Fitting a nanobody to the helices of a DinB family protein

How does a binder grip a surface that is both greasy and charged? The site on our target, a DinB family protein from a Chloroflexota bacterium, is mostly helical, with leucines and alanines lying among acidic side chains and arginines. Covering nonpolar atoms releases water and is usually favorable, whereas covering a charge is costly unless it finds a partner. Every structure and every effect on binding described here comes from computation, and none from experiment.

The target sequence: MYPLPVTAAPTAAALDERLTRLAEAREALLDALEGLDQARFVRRPPDPAAEGDRRWSIREVLWHVADSDRCWRGWIEGALRGEGVTRFHGVRRPAHLNTLPQLIESLEEQRAATLALLGGLDEDADLTTRRPTPSHDRSVLEALDHLTSHDREHAEQIAALAALPPGEER

The starting nanobody: QVQLQESGGGLVQAGGSLRLSCAASGNISSFFIRGWYRQAPGKEREFVAGIIRSATRYADSVKGRFTISRDNAKNTVYLQMNSLKPEDTAVYYCAAGYTYLVPKYWGQGTQVTVSS

This is the structural model for those sequences.
């Protein structure tokens, strides 16, 4: 009987792969914002019965993406201490953050802080043990996979909102 | 508040080698994408090579000839350019940011000239 191989892809290589995919997903999100004017940035979808995030303007989507990065960064810090949380506490968009350039700055600020946290980790940091999240248990690597899919999903939402014809907003 | 400074450009014969350096100052994460771009006379600026942590990405035109690397202790990124061709002649810019497509910070550029 042939022995099974010892499993352990280096966690350093796994982190590099996630960082590449995270950067690519952010590029898709930023591409969806190209050429937007202020009116398209703040208009809401026309369906008055839409609920949850389906009611959001692109401005609300971008704030949600920035705030999610903050929340997941806080979760990552806790997970590295062996903790988990089952509830995130979002922050409302500050009233002075209104324009596309300001919201892009907010996105970049939160992502920079997340990347700074990851850059400060030892090569032996625990990226693979699963801890509680608001939905299901995740490792740090799986949280980065979630941030990647989150950016891609909202890139699609932004593209759809940007494509709405003039005069179809509420 | 991030400043990037290139060095190592110059004149070299075809087939030769050069090493470019890009030192960063200010508050920059080692997880920023650091990259090299170039602009030849009469052409648009194009991506050459980039690195995030230790994952690298290269333009097809330089694969196998150029190598990007970093020294986190010195906050410096390098571009080793081997087997240089006249078509590699350009101003080379280093850059840093959160994506390869939209760098946030740019250096001043360094001239690389490859003679036949």
């Amino acid at each position: 009987m042939y022995p099974l191989p010892v499993t352990a892809a280096p966690t350093a290589a796994a982190l590099d792969e996630r960082l590449t995919r995270l950067a690519e997903a952010r590029e898709a999100l930023l591409d969806a914002l190209e050429g937007l004017d202020q009116a398209r940035f703040v208009r809401r979808p026309p369906d008055p019965a839409a609920e949850g995030d389906r009611r959001w303007s692109i401005r609300e989507v971008l704030w949600h993406v920035a705030d999610s990065d903050r929340c997941w960064r806080g979760w990552i810090e806790g997970a590295l201490r062996g903790e988990g949380v089952t509830r995130f506490h979002g922050v409302r968009r500050p009233a002075h953050l209104n324009t596309l350039p300001q919201l892009i700055e907010s996105l970049e600020e939160q992502r920079a802080a997340t990347l700074a946290l990851l850059g400060g980790l030892d090569e032996d940091a625990d990226l693979t043990t699963r801890r509680p999240t608001p939905s299901h248990d995740r490792s740090v690597l799986e949280a980065l996979d979630h941030l990647t899919s989150h950016d891609r999903e909202h890139a699609e939402q932004i593209a759809a909102l940007a494509a709405l014809p003039p005069g179809e907003e509420r | 508040q991030v400043q990037l400074q290139e060095s190592g450009g110059g004149l070299v014969q075809a087939g030769g080698s050069l090493r470019l350096s890009c030192a960063a100052s200010g508050n920059i994460s080692s997880f920023f994408i650091r990259g090299w771009y170039r602009q030849a006379p009469g052409k648009e600026r194009e991506f050459v090579a980039g690195i995030i942590r230790s994952a690298t990405r290269y333009a097809d035109s330089v694969k196998g000839r150029f190598t990007i690397s970093r020294d986190n202790a010195k906050n410096t990124v390098y571009l080793q350019m081997n087997s240089l061709k006249p078509e590699d002649t350009a101003v080379y810019y280093c850059a840093a940011g959160y994506t390869y497509l939209v760098p946030k910070y740019w250096g001043q550029g360094t001239q690389v000239t490859v003679s036949s």

Numbering runs sequentially along each chain, without any antibody scheme. At the start, the nanobody's CDR1 loop lies against target leucines, CDR2 sits by target D16 and L19, and CDR3 reaches target E27, E108 and A112. Each round makes one replacement in the current lead, the best design so far, and is judged against it.

Is predicted binding gained or reduced with F to N at position 31?

Result: Reduced. In CDR1, F31 rests against target L19, L115, L118 and G119, and with asparagine the nanobody has no reliable modelled placement. A small polar amide is presumably a poor substitute for a ring among leucines. F31 stays.

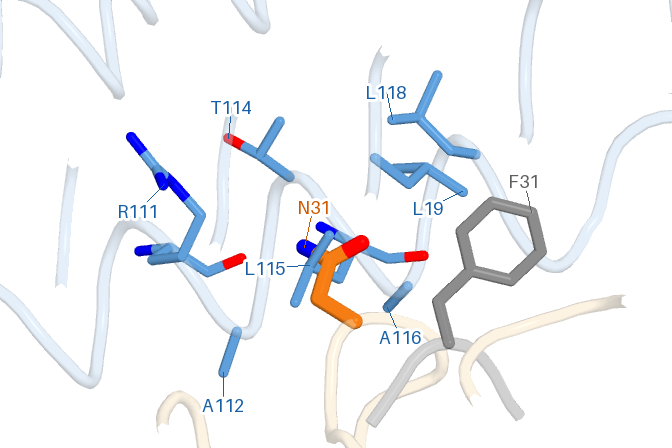
F to N at position 31, overlaid on the earlier pose near target L19, L115 and L118, with the old side chain gray, the new one orange and target residues blue. Throughout, dashed lines are the polar contacts of just the one model drawn; some don't hold up in repeat predictions, and the text doesn't count them.

True or false: R to G at position 53 is expected to favor binding.

Result: False; it is expected to disfavor binding. In CDR2, R53 forms a salt bridge with target D16, hydrogen bonds to the backbone of A12 and lies against L15 and L19. Glycine has no side chain for any of these jobs, and the variant cannot be placed with confidence. R53 stays.

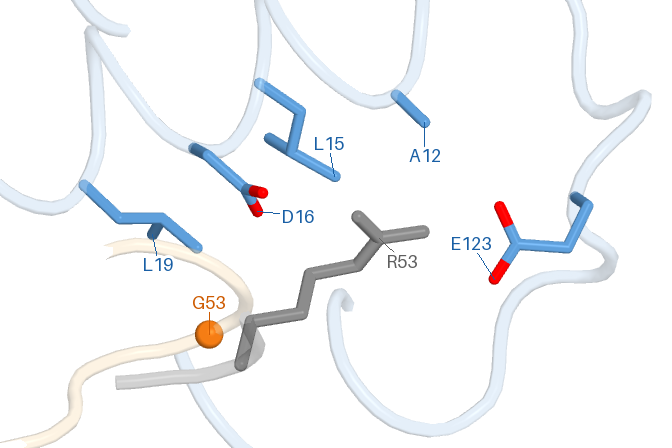
R to G at position 53, overlaid on the earlier pose near target A12, L15, D16 and L19.

Does F to I at position 32 make a better binder in the prediction?

Result: Yes, it does. F32, in CDR1, makes no consistent contact with the target, while I32 settles against target L115. Both are hydrophobic, so shape probably matters, with the compact branched chain fitting where the ring does not. I32 enters the current lead.

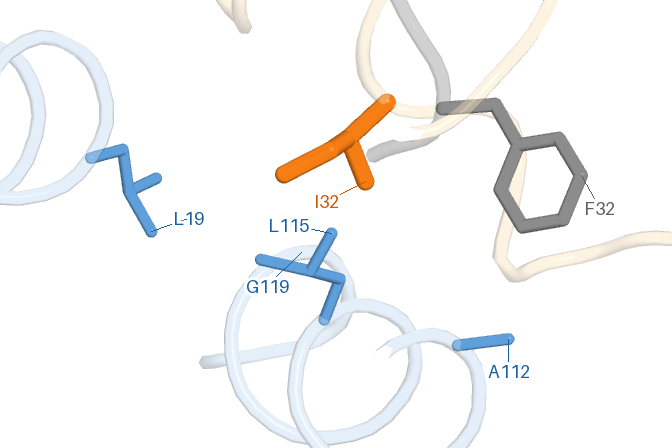
F to I at position 32, with target L19, A112, L115 and G119.

Is the computed effect of R to S at position 53 on affinity enhancing, neutral or detrimental?

Result: Strongly detrimental. In the current lead, R53 covers target L15, D16 and L19 and pairs its charge with D16. Serine leaves the binding geometry uncertain. It can hydrogen bond, but likely lacks the reach and charge needed here, and it is dropped.

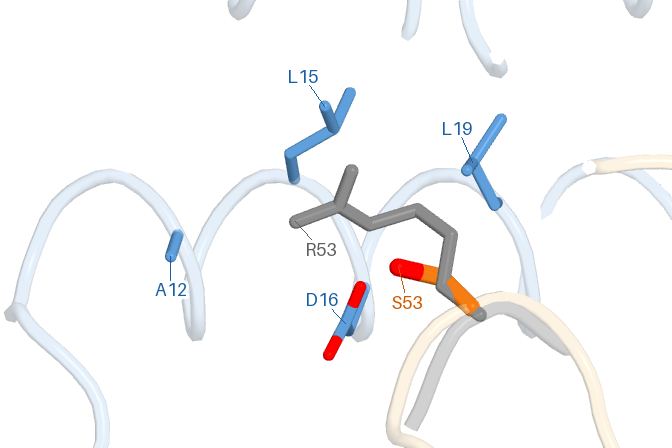
R to S at position 53, overlaid on the earlier pose near target L15, D16 and L19.

Does Y to V at position 98 compromise predicted binding?

Result: No, it is an improvement. In CDR3, Y98 touches target E108, A112 and L115. V98 keeps the latter two and trades E108 for R111, while the nanobody's F31 gains contact with target A112. The smaller side chain may let the loops sit more snugly on this helix. V98 is carried forward.

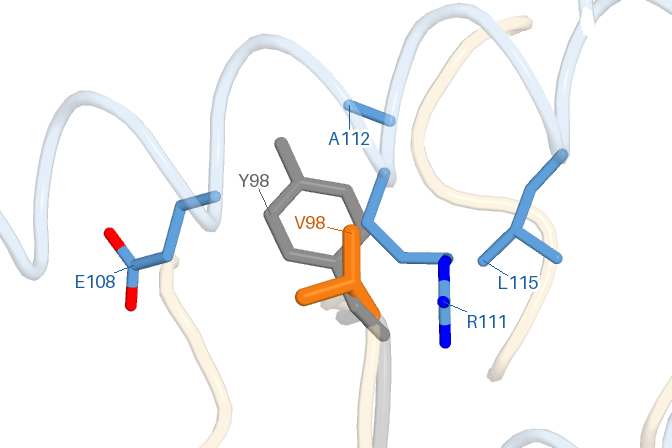
Y to V at position 98, with target E108, R111, A112 and L115.

Is modelled affinity lower or higher after S to R at position 54?

Result: Neither; it is essentially the same. S54, in CDR2, only grazes target D16, and R54 forms a salt bridge with it. However, the neighboring R53 loses its packing against D16. Two arginines may be competing for one carboxylate, so an extra salt bridge need not bring a net gain. S54 stays.

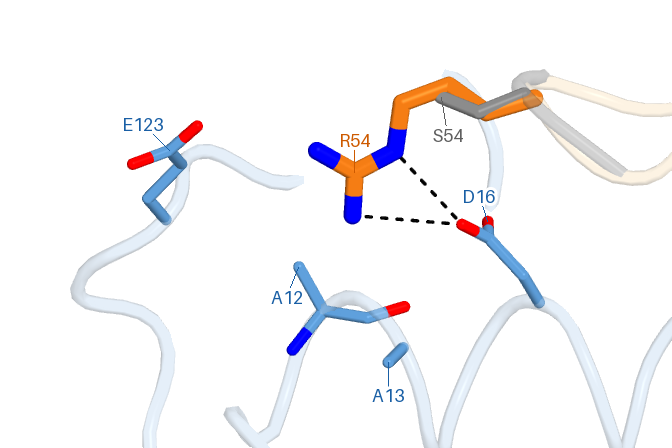
S to R at position 54, with target A12, A13 and D16.

Is binding expected to be gained or reduced with R to W at position 53?

Result: Greatly reduced. No dependable arrangement of the complex replaces the contacts of R53 with target L15, D16 and L19. Tryptophan offers ample surface for the leucines but no positive charge for the aspartate, which suggests that bulk is not enough. The current lead is unchanged.

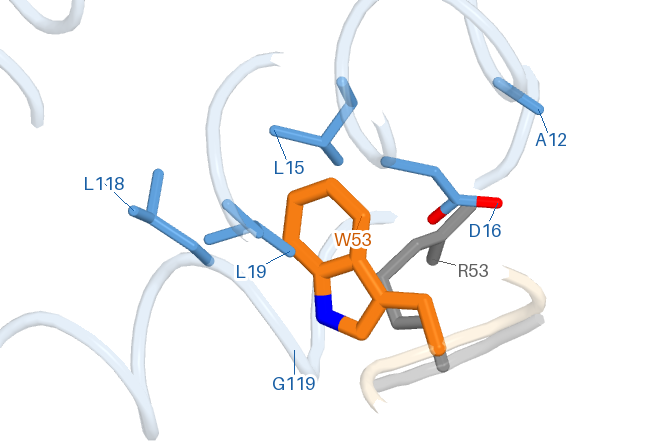
R to W at position 53, overlaid on the earlier pose near target L15, D16, L19 and L118.

True or false: in the model, R to T at position 53 favors binding.

Result: False; it heavily disfavors modelled binding, and the nanobody's position becomes uncertain. Threonine has both a methyl and a hydroxyl, but is neutral and probably too short to span target L15, L19 and D16 as arginine does. It is set aside.

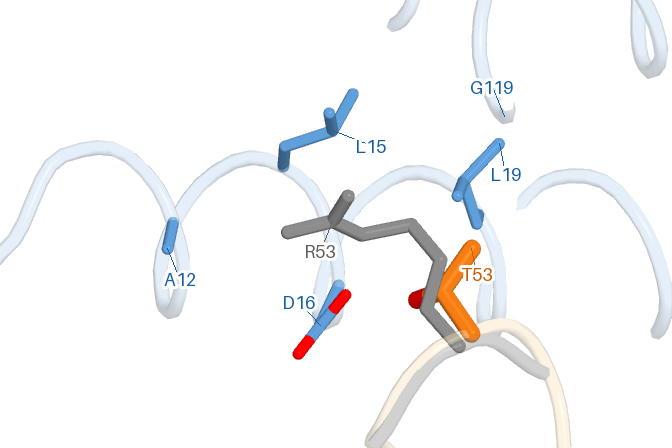
R to T at position 53, overlaid on the earlier pose near target L15, D16 and L19.

Is Y to F at position 100 predicted to make a better binder?

Result: Yes. Y100, in CDR3, hydrogen bonds through its backbone to target E27. F100 preserves that bond and adds contact with target A23. Losing the hydroxyl plausibly lets the ring rest more comfortably on the alanine's methyl group. F100 joins the current lead.

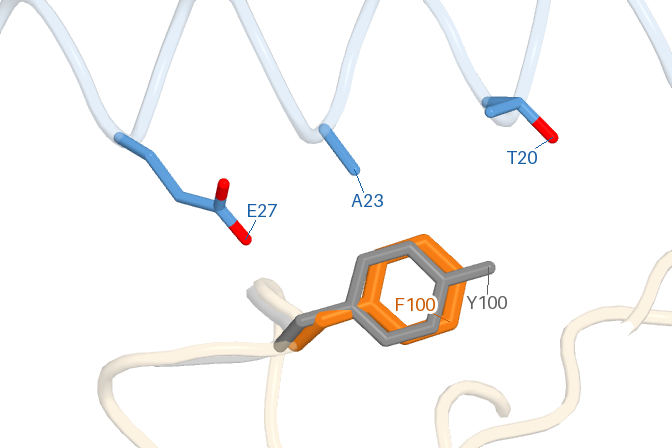
Y to F at position 100, with target T20, A23 and E27.

How should we classify R to L at position 53 for predicted affinity: enhancing, neutral or detrimental?

Result: Detrimental, by a wide margin. Leucine might suit target L15 and L19, which R53 touches, but it cannot replace the salt bridge to D16, and no trustworthy pose emerges. Small, polar, aromatic and aliphatic substitutes all lose ground, suggesting that this position needs charge and reach together. R53 stays.

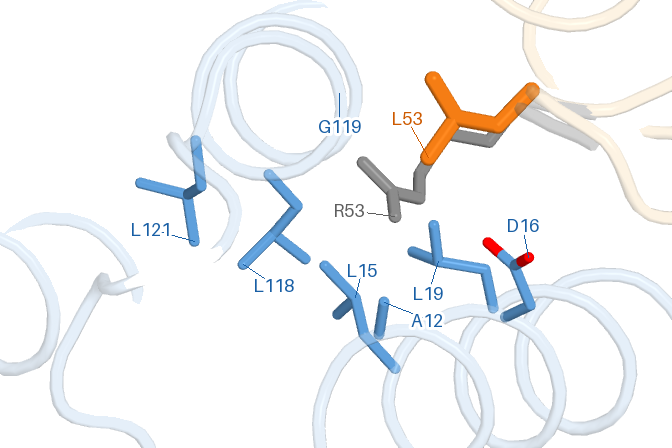
R to L at position 53, overlaid on the earlier pose near target L15, D16 and L19.

Does S to R at position 30 compromise computed binding?

Result: Yes, severely. S30, in CDR1, sits against target A112, and with arginine the complex has no convincing modelled arrangement. An alanine leaves a helix surface shallow and close, so there may be no room for a long charged chain. The replacement is discarded.

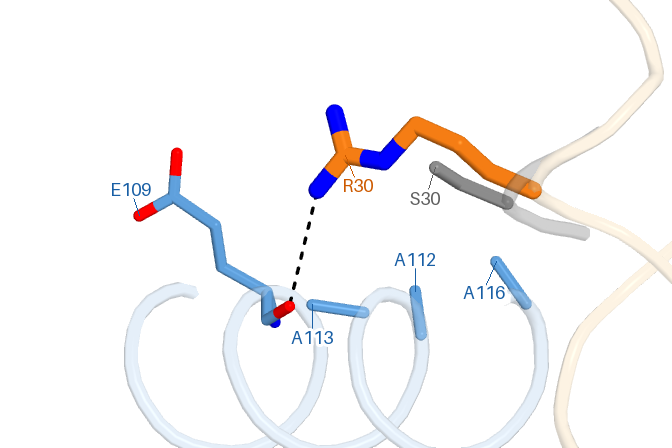
S to R at position 30, with target E109, A112, A113 and A116.

Is expected affinity lower or higher after L to S at position 101?

Result: Neither; it is about the same. In CDR3, both L101 and S101 touch target E27 and hydrogen bond to it through the backbone, although the nanobody's F100 loses contact with target A23. A backbone bond needs no particular side chain, which may explain the tolerance. The current lead keeps L101.

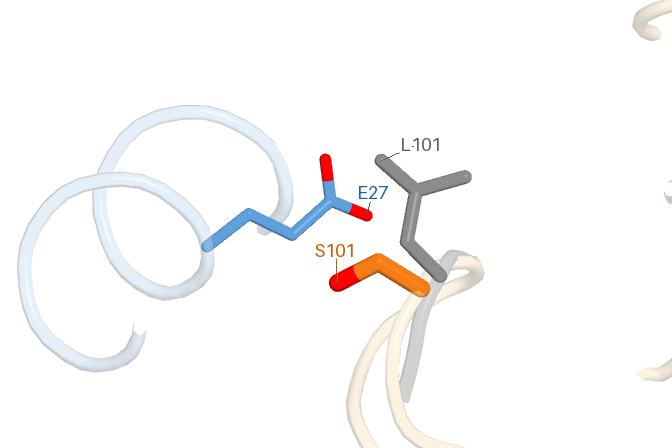
L to S at position 101, with target E27.

Is modelled binding gained or reduced with S to G at position 30?

Result: Gained. Where S30 presses on target A112, G30 only brushes A112, L115 and A116. Such light contacts do not account for the gain. Glycine may relieve crowding or let the loop bend differently, which would fit the result with arginine. G30 is carried forward.

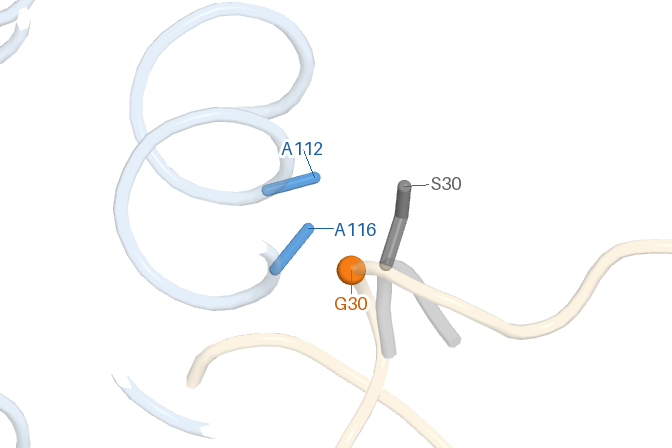
S to G at position 30, with target A112 and A116.

True or false: F to I at position 100 is predicted to favor binding.

Result: False; it is predicted to weaken binding sharply. I100 retains the backbone hydrogen bond to target E27 but lacks the contact F100 makes with A23. That contact also disappears with S101 at no evident cost, so it is unlikely to be the whole explanation. A flat ring may suit this spot better than a branched chain. F100 stays.

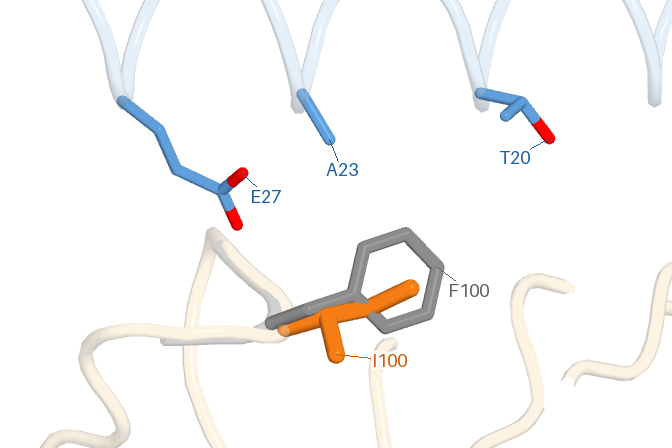
F to I at position 100, with target T20, A23 and E27.

Does I to G at position 32 make a better binder, by the computation?

Result: No, a worse one. I32 lies against target L115, whereas G32 has no lasting contact. The nanobody's I33 takes up L115 and its R57 gains a salt bridge with target E24, but these apparently do not compensate. Of the three residues tried here, only isoleucine holds against L115, and it stays.

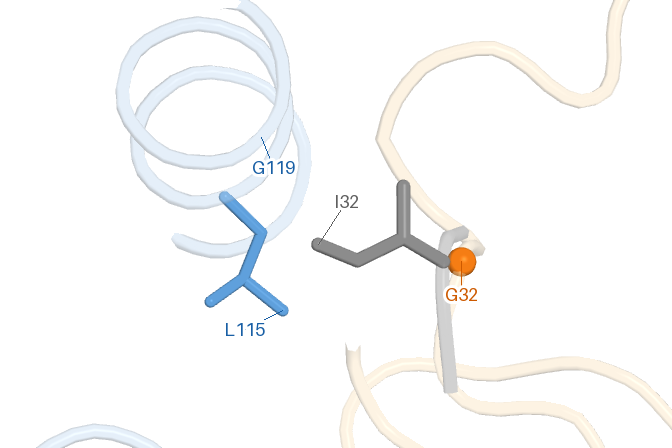
I to G at position 32, with target L115 and G119.

The best design overall combines S to G at position 30, F to I at position 32, Y to V at position 98 and Y to F at position 100. It is predicted to bind far better than the start, and its interface is modelled with confidence.

Its sequence: QVQLQESGGGLVQAGGSLRLSCAASGNISGFIIRGWYRQAPGKEREFVAGIIRSATRYADSVKGRFTISRDNAKNTVYLQMNSLKPEDTAVYYCAAGVTFLVPKYWGQGTQVTVSS

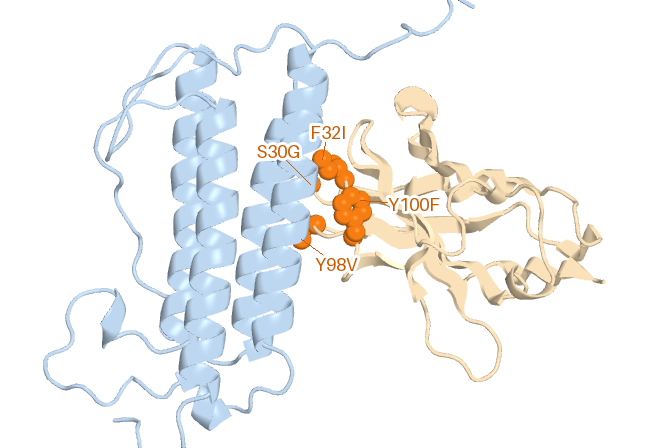
The whole final complex, with the target pale blue, the nanobody pale orange and the side chains that differ from the start as orange spheres.

So what does this target want? Above all, the predictions favor arginine at nanobody position 53, pairing with target D16 while lying along L15 and L19. Against the helix bearing target A112 and L115, they favor glycine at position 30, phenylalanine over asparagine at 31, and compact branched hydrophobic side chains at 32 and 98. At 100 they favor phenylalanine beside target A23, with the backbones of 100 and 101 bonding to target E27; the side chain at 101 seems less important. The final model also pairs nanobody R57 with target E27 and K104 with target E108, though no round tests either position.

The predictions argue against giving up R53, putting a long charged chain at 30, removing the side chain at 32 or exchanging the ring at 100 for isoleucine. A second arginine beside target D16 brings no expected benefit.